# Fitting a minibinder to an HTH hxlR-type protein

A surface that mixes positive charges with small nonpolar patches poses a chemical problem. Water already serves the charges well, so a binder must offer them good replacement partners while covering the greasy spots between them. The target here, an HTH hxlR-type domain-containing protein from Methanomicrobiales, presented such a surface. Every verdict on binding below rests on predicted interfaces, so structures and outcomes alike were computed, not measured.

Target sequence: MAINSESDALPIHVYIRVIGGKWKPEILWFLRKGPVRFGELMKLIPGITQVTLTKNLRELEADGIVIRTVFPEIPPRVEYSLTEFGESVFPVLDAISAWGRRFFRYKKEIPEE

Starting binder, a 92-residue minibinder: SRLERRLRSLIRLLEDARETLEGVPSGRRAMAEIEEALAVVRELLASGKATEETVEHAYDYAMSPLYNFFEELVEAGEFPSVEAVYDAYMAN

Predicted starting complex, target first:
């Protein structure tokens, strides 16, 4: 089995490219509870800007993780939700979160000298 | 009103985006989205019933096609990043 190009990646690297980074895990956590309006995501994620949220949502949409739905109201209501495949990410995110909590506990126990 | 001024500002931005994208062969999909956003925002302004919430929703709706416009400006070399375009056009 050969890696055919610079875009071919080990399975572990796929995670980083698709749902890694500063913002995407947090976006996905909030979408876990159901569809969320763009403006609500802005309020739920401190420090994110409109353009940064848009960038991350477009990447997640392009990768088939989220769906942007436009309801015909005035003005239109825009909601983001998870695809069926997007929901499969949560066992991974749960494991990462659990490891992070263990890491914080481990770091707290390391002597400072 | 303040709300109407915000909607007119959004309309002007969308009109600028339309003009810029007309000159770019790769901008055809973004053009359709810009026209849809223009129609939405103009209808809201004309209704006379804009609220803080509906203006916010209009901006949220328009951000997708505006992002395409921002990308075209970066690709043309006019800005170093979409964040820089956003700061220049949206941050008052």
């Amino acid at each position: 089995m050969a890696i055919n190009s610079e875009s071919d990646a080990l399975p572990i690297h796929v995670y980083i490219r698709v749902i890694g980074g500063k913002w995407k895990p947090e976006i996905l956590w909030f979408l876990r509870k159901g569809p969320v309006r763009f403006g609500e995501l802005m309020k739920l994620i401190p420090g994110i800007t409109q353009v940064t949220l848009t960038k991350n949502l477009r990447e997640l949409e392009a990768d088939g993780i989220v769906i942007r739905t436009v309801f015909p109201e005035i003005p239109p209501r825009v909601e983001y939700s998870l695809t069926e495949f997007g929901e499969s990410v949560f066992p991974v995110l749960d494991a990462i979160s659990a490891w992070g909590r263990r890491f914080f506990r481990y770091k707290k126990e390391i002597p400072e000298e | 009103s303040r709300l109407e001024r915000r909607l007119r500002s959004l309309i002007r931005l969308l009109e600028d985006a339309r003009e810029t994208l007309e000159g770019v062969p790769s901008g055809r999909r973004a053009m359709a989205e810009i026209e849809e956003a223009l129609a939405v925002v103009r209808e809201l302004l004309a209704s006379g019933k804009a609220t803080e919430e509906t203006v916010e929703h209009a901006y949220d709706y328009a951000m997708s096609p505006l992002y395409n416009f921002f990308e075209e400006l970066v690709e043309a070399g006019e800005f170093p990043s979409v964040e820089a375009v956003y700061d220049a056009y949206m941050a008052n």

The binder initially made most of its contacts through helix 3, with additions from helices 2 and 4. Each trial mutated the best design so far and was compared with it. Residues belong to the binder unless assigned to the target.

## Trial 1: p.Glu43Ile/p.Tyr61Gln/p.Tyr86Trp

When these mutations were applied, predicted binding fell sharply, and they were dropped. Tyr61 had rested against target Val70, Pro76 and Val78, Tyr86 had hydrogen-bonded to target Gln50, and Glu43 had only grazed target Ile74. The variant could not be placed reliably, so its new contacts remained unknown.

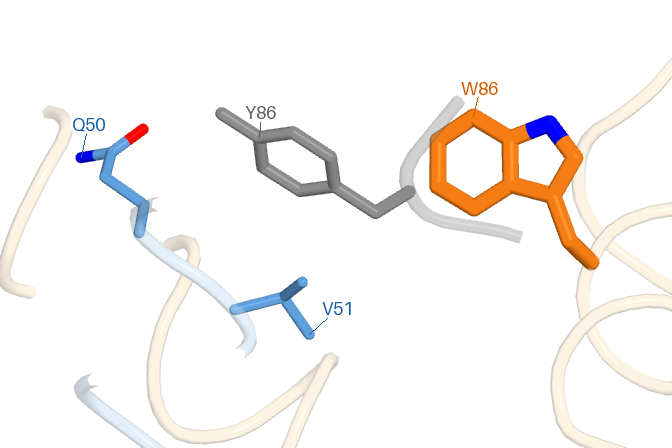
p.Tyr86Trp near target Gln50 and Val51, overlaid on the earlier pose, with the old side chain gray, the new one orange and target residues blue. In every panel, a dashed line is a polar contact in that particular model; the description keeps to bonds found in a majority of the models.

## Trial 2: p.Glu53Gln/p.Glu56Asp/p.Asp60Ala

This set was evaluated for its effect on binding, and the computed call was unfavorable, with no dependable pose. It was discarded. The glutamates had made little or no contact, whereas Asp60 had hydrogen-bonded to target Gln50 and the backbone of target Gly39. Alanine's methyl group can do neither, making it the likeliest suspect.

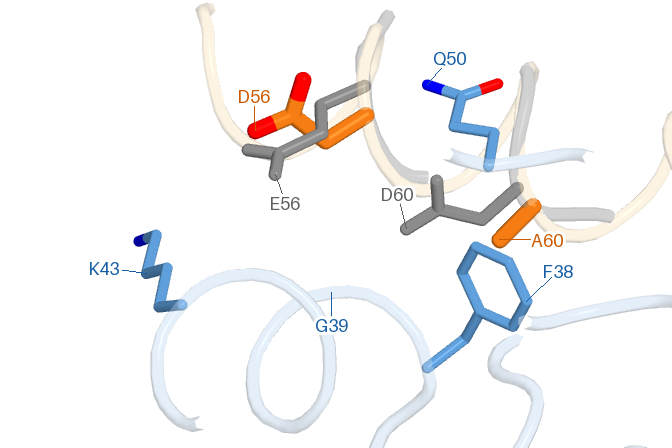
p.Asp60Ala and p.Glu56Asp with target Phe38, Gly39, Lys43 and Gln50.

## Trial 3: p.Asp60Ser/p.Tyr61Lys/p.Met90Leu

With these mutations, the modelled complex seemed far more loosely bound, and none was kept. Its geometry was uncertain. Serine lacked the charge of Asp60, and lysine brought positive charge to an arginine-rich site, either of which could have hurt. Met90 had scarcely reached target Gln50.

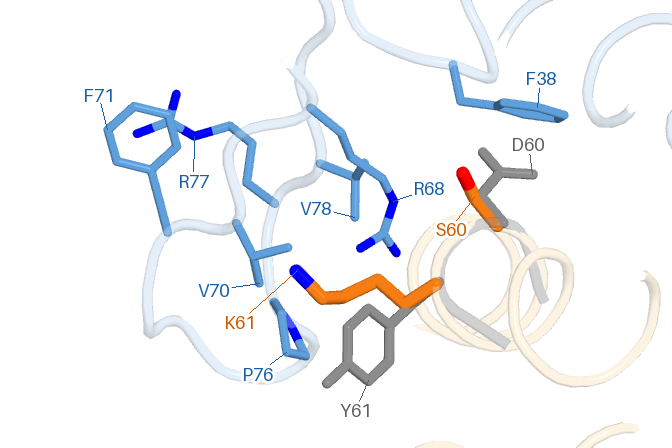
p.Tyr61Lys and p.Asp60Ser near target Phe38, Val70, Pro76 and Val78, overlaid on the earlier pose.

## Trial 4: p.Leu44Lys/p.His57Phe/p.Tyr61Arg

Introducing this trio gave a steep predicted decline in binding and no trustworthy pose, so the starting design stood. Phenylalanine could not reproduce the hydrogen bond from His57 to target Arg37. Leu44 had had no stable contact, but the two added positive charges may have repelled the basic site.

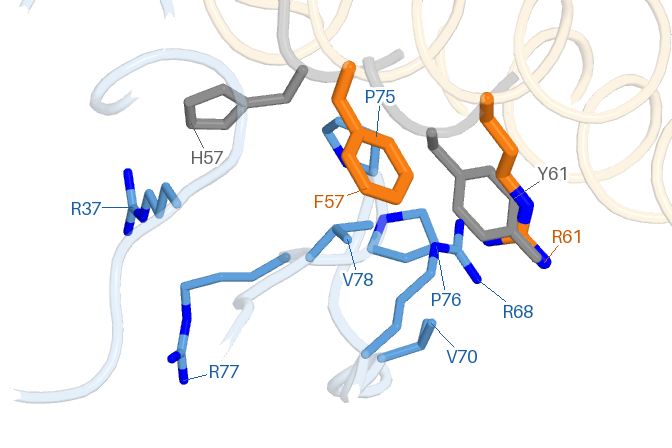
p.Tyr61Arg and p.His57Phe near target Arg37, Val70 and Pro76, overlaid on the earlier pose.

## Trial 5: p.Ala58Met

This mutation was predicted to favor complex formation, and the variant became the best design so far. In helix 3, Ala58 had only brushed target Pro75, whereas methionine lay against both that proline and target Pro76. Covering these nonpolar rings plausibly outweighed two lost contacts, Val40 with target Pro75 and Val82 with target Val51.

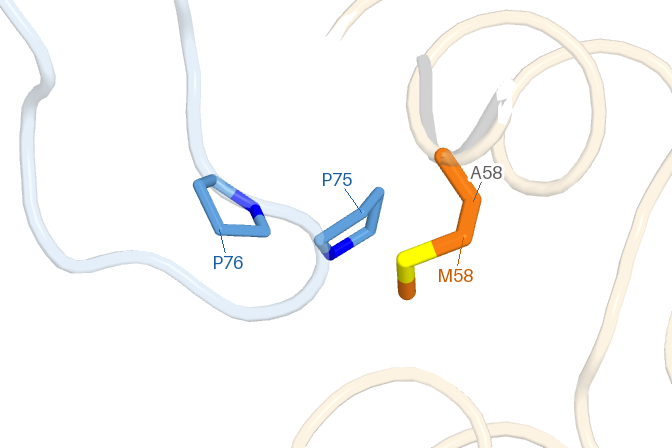
p.Ala58Met with target Pro75 and Pro76.

## Trial 6: p.Ser64Asp

The p.Ser64Asp variant's predicted grip was no tighter or looser than before, and it was set aside. Aspartate turned a hydrogen bond with target Arg58 into a salt bridge, kept the backbone hydrogen bond and also touched target Arg68. The cost of stripping water from a carboxylate may have cancelled the gain.

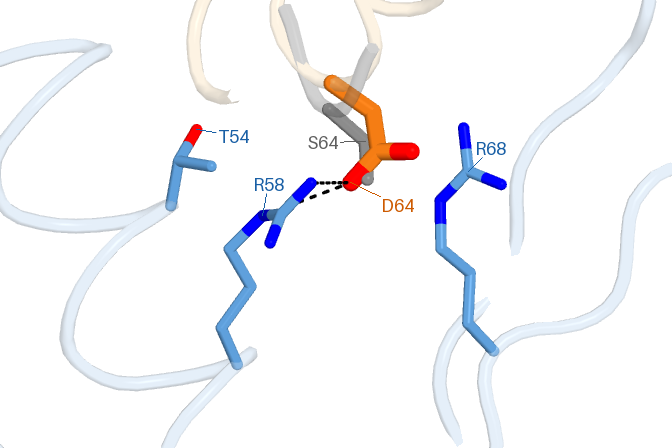
p.Ser64Asp with target Thr54, Arg58 and Arg68.

## Trial 7: p.Arg29Ser/p.Met58Ala/p.Ser64Asp

When these mutations were applied together, predicted binding went up, and all were carried forward. Asp64 again paired with target Arg58, while position 29 made no lasting contact as either residue. Restoring Ala58 gave up methionine's packing, but Val40 and Leu44 now met target Pro75, and Glu56 paired with target Arg37. No mutation could be credited alone, though the result suggested that methionine's value depended on its context.

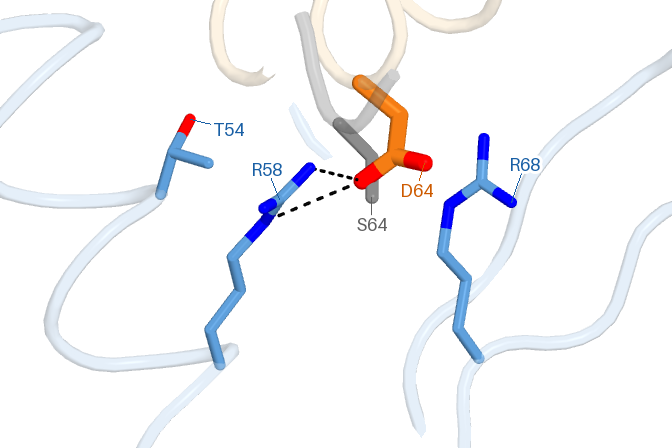
p.Ser64Asp with target Thr54, Arg58 and Arg68.

## Trial 8: p.Asn68Asp

The computed call on p.Asn68Asp was neutral, and Asn68 stayed. Its hydrogen bond to target Arg58 became a salt bridge. That arginine already had Asp64 and Glu71 as acidic partners, so another may have added little.

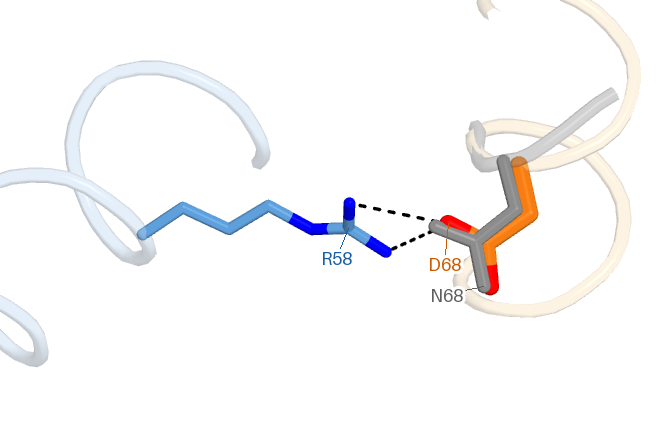
p.Asn68Asp with target Arg58.

## Trial 9: p.Glu36Ala

With p.Glu36Ala, the modelled complex seemed just as tightly bound, and the mutation was not adopted. Neither side chain at this helix 2 position engaged the target consistently, which probably explained the indifference.

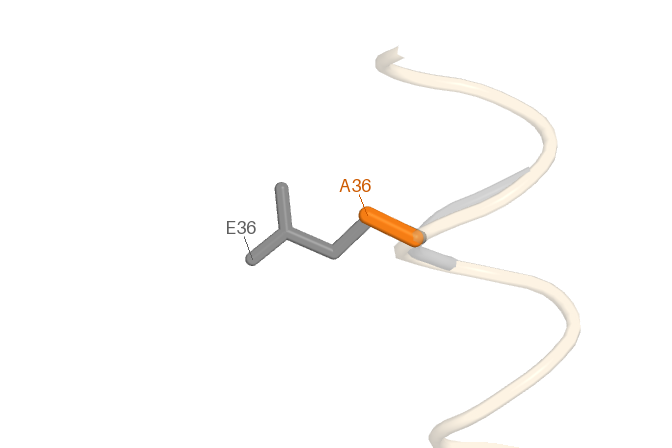
p.Glu36Ala, with no target residue close enough to draw.

## Trial 10: p.Tyr67Ser/p.Phe70Gly/p.Tyr86Phe

Introducing these mutations brought a predicted decline in binding, and they were rejected. Tyr67 had spread across target Val51, Thr54, Lys55 and Arg58, a surface that serine hardly reached. Glycine removed a marginal contact with target Val51 and may have loosened helix 3. Phe86 kept that valine but lost target Thr49 and Gln50. The blame could not be apportioned.

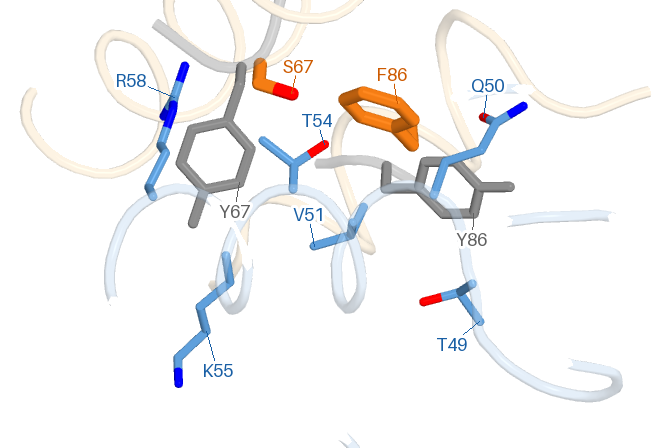
p.Tyr67Ser and p.Tyr86Phe with target Gln50, Val51, Thr54, Lys55 and Arg58.

## Trial 11: p.Leu44Phe/p.Glu56Asp/p.Tyr67Arg

This combination was predicted to strongly disfavor complex formation and went no further. No reliable pose emerged. Leu44 had touched target Pro75, and Glu56 had paired with target Arg37 and Lys43. Arginine at 67 would have faced target Lys55 and Arg58, making repulsion one possible cause.

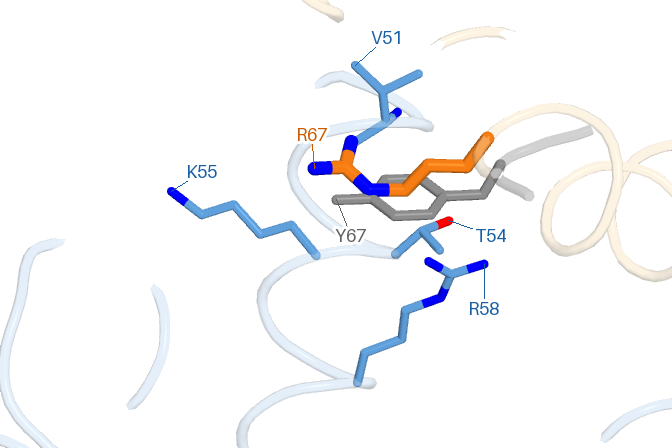
p.Tyr67Arg with target Val51, Thr54, Lys55 and Arg58.

## Trial 12: p.Thr54Ile/p.Glu56Asp/p.Asp64Glu

This variant's predicted grip was much looser than before, so it was discarded. Ile54 still touched target Pro75, and the longer Glu64 formed salt bridges with both target Arg58 and Arg68. The shorter Asp56 lost its two salt bridges, and Val40 left target Pro76. These mixed changes did not clearly explain so large a drop.

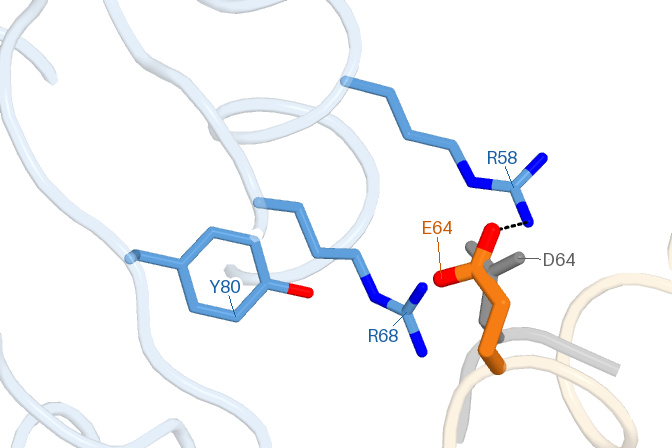
p.Asp64Glu with target Arg58, Arg68 and Tyr80.

## Trial 13: p.Glu56Gln/p.Asp64Ser/p.Glu71Asp

When this set was applied, predicted binding went down markedly, and it was not retained. Gln56 lost the salt bridges to target Arg37 and Lys43. Ser64 kept only a backbone hydrogen bond to target Arg58, and the shorter Asp71 no longer held that arginine. Removing so many charge pairs together probably cost more than a few new contacts elsewhere returned.

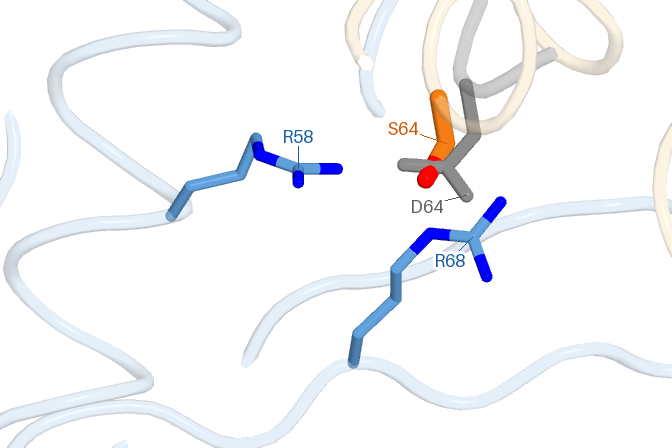
p.Asp64Ser with target Arg58 and Arg68.

## Trial 14: p.Tyr67Leu

The computed call on p.Tyr67Leu was strongly unfavorable, so tyrosine stayed. Leucine still met target Thr54, Lys55 and Arg58 but missed target Val51, and Glu56 lost its salt bridges. This single mutation suggested that the broad aromatic ring helped seat helix 3. The contacts did not explain why the drop exceeded that of trial 10, which included serine here.

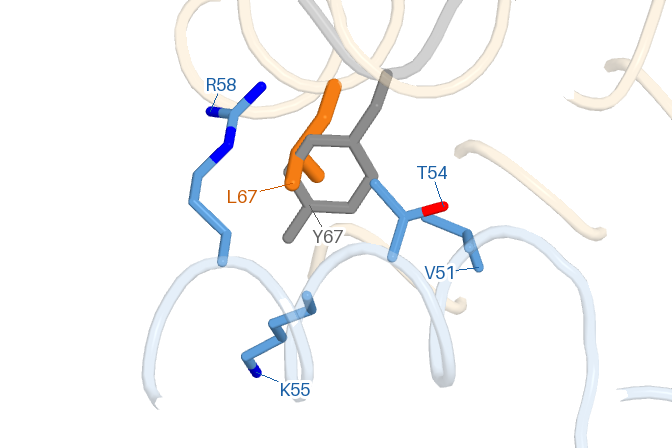
p.Tyr67Leu with target Val51, Thr54, Lys55 and Arg58.

## Trial 15: p.Val40Ala/p.Glu56Leu/p.Asn68Asp

With these mutations, the modelled complex seemed about as tightly bound, and the best design so far was unchanged. Ala40 kept target Pro76 but lost target Pro75. Both Leu56 and Asp60 went without their former salt bridges, while Asp68 gained one with target Arg58, and Glu43 and Leu44 reached target Ile74. The charge pairs of Glu56 therefore appeared dispensable, at least in this combination.

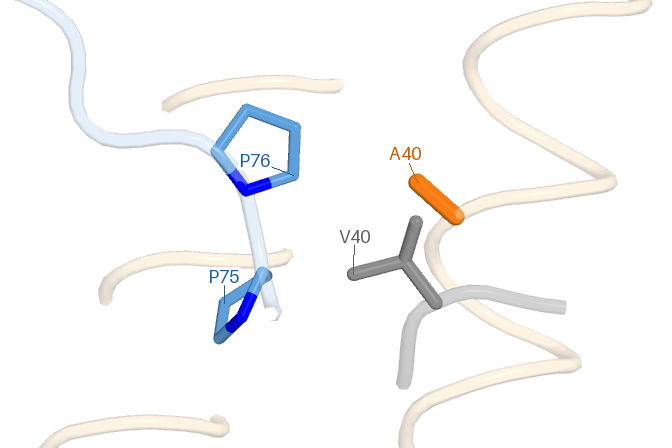
p.Val40Ala with target Pro75 and Pro76.

## Trial 16: p.Tyr86Phe

Introducing p.Tyr86Phe alone gave no real shift in predicted binding, and it was not kept. The ring in helix 4 still lay against target Gln50 and Val51, though the hydrogen bond to that glutamine and the contact with target Thr49 disappeared. The hydroxyl thus seemed optional, pointing to positions 67 and 70 for the decline in trial 10.

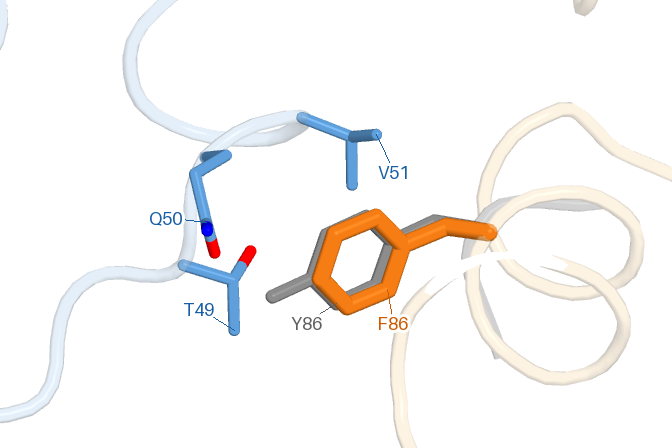
p.Tyr86Phe with target Thr49, Gln50 and Val51.

## Trial 17: p.Asp60Met

This mutation was predicted to heavily disfavor complex formation, and Asp60 remained. Methionine touched target Phe38 and Gly39 but lost the hydrogen bond to that glycine's backbone and the salt bridge to target Arg37. The salt bridges of Glu56 also vanished. Since trial 15 had tolerated losing the same salt bridges, the backbone hydrogen bond was probably the more important loss.

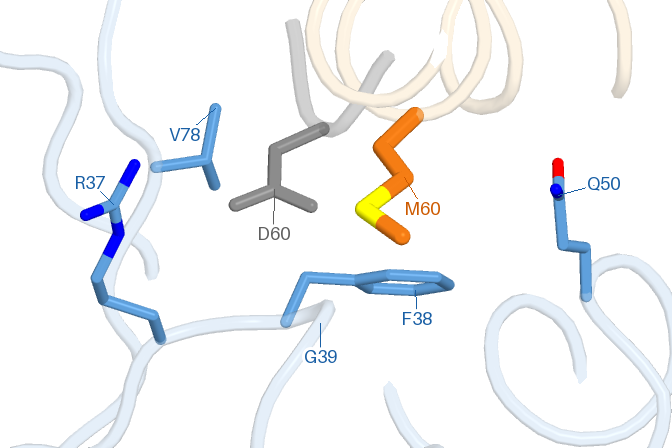
p.Asp60Met with target Arg37, Phe38, Gly39 and Gln50.

## Trial 18: p.Met63Gln/p.Asn68Asp/p.Phe70Met

This variant's predicted grip was tighter than before, and it became the best design so far. Gln63 preserved the packing against target Phe38 and Gln50, Asp68 paired with target Arg58, and flexible Met70 settled onto target Val51, which phenylalanine had only skimmed. Asp64 gained a salt bridge to target Arg68, while Tyr61 lost target Val78. Asp68 alone had been neutral, so the gain probably required one or both of the other mutations.

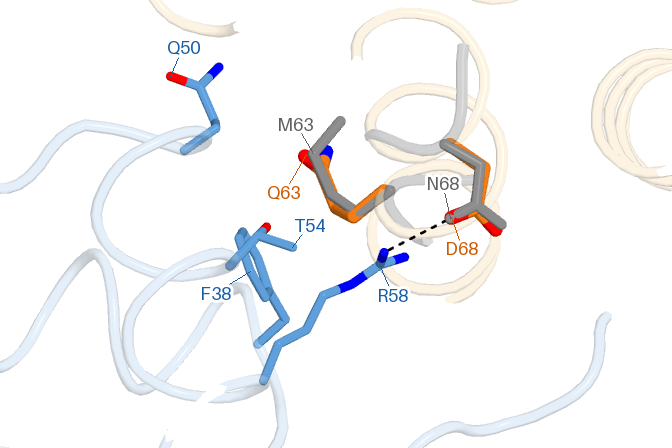
p.Met63Gln and p.Asn68Asp with target Phe38, Gln50, Thr54 and Arg58.

## Trial 19: p.Leu44Tyr/p.Asp60Ser/p.Tyr61Ala

When these mutations were applied, predicted binding dropped steeply, and they were abandoned. The variant's placement was unreliable. It lacked both the Asp60 carboxylate and the Tyr61 ring that had covered target Pro76, and bulky Tyr44 may have crowded target Pro75.

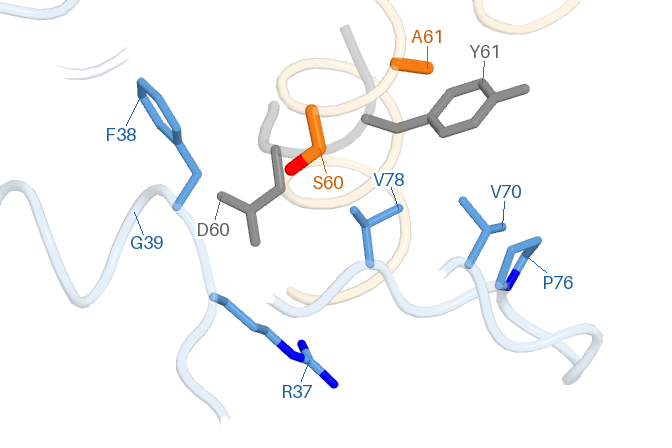
p.Asp60Ser and p.Tyr61Ala near target Arg37, Phe38, Gly39 and Pro76, overlaid on the earlier pose.

## The final design

The best design overall came from trial 18 and differed from the start by p.Arg29Ser/p.Met63Gln/p.Ser64Asp/p.Asn68Asp/p.Phe70Met. It was predicted to bind far better than the starting binder, with a confidently modelled interface.

Final sequence: SRLERRLRSLIRLLEDARETLEGVPSGRSAMAEIEEALAVVRELLASGKATEETVEHAYDYAQDPLYDFMEELVEAGEFPSVEAVYDAYMAN

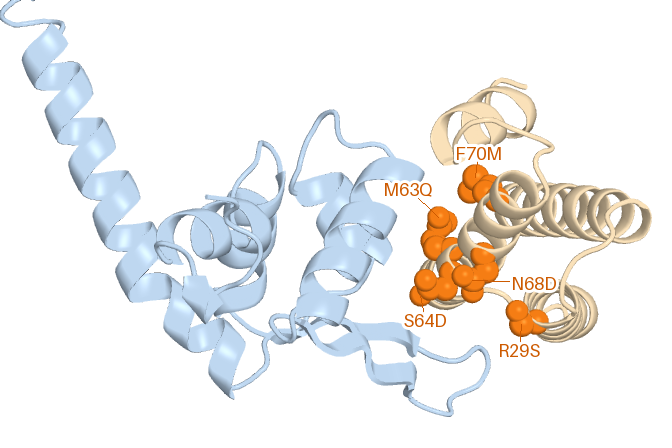
The final complex, with the target pale blue, the binder pale orange and side chains that differ from the start as orange spheres.

## What this target wants from a binder

The predictions favored two anchors on helix 3, each supported by a single mutation: aspartate at 60, hydrogen-bonded to the backbone of target Gly39, and tyrosine at 67, spanning target Val51, Thr54, Lys55 and Arg58. Nonpolar packing from methionine or leucine, respectively, was no substitute. Tyr61 also looked worth keeping, although it was only ever replaced alongside other residues.

Around the anchors, the favored design placed acids at 64, 68 and 71 toward target Arg58, with Asp64 also reaching target Arg68. Val40, Leu44, Thr54 and Tyr61 covered the target's Pro75–Pro76 loop, while Met70, Val82 and an aromatic ring at 86 gathered on target Val51.

The predictions argued against replacing either anchor, removing several charge pairs at once, or combinations that put lysine or arginine at 61 or 67. They also gave no automatic reward for an extra salt bridge: Asp64 and Asp68 were each neutral alone and entered the design only alongside other mutations.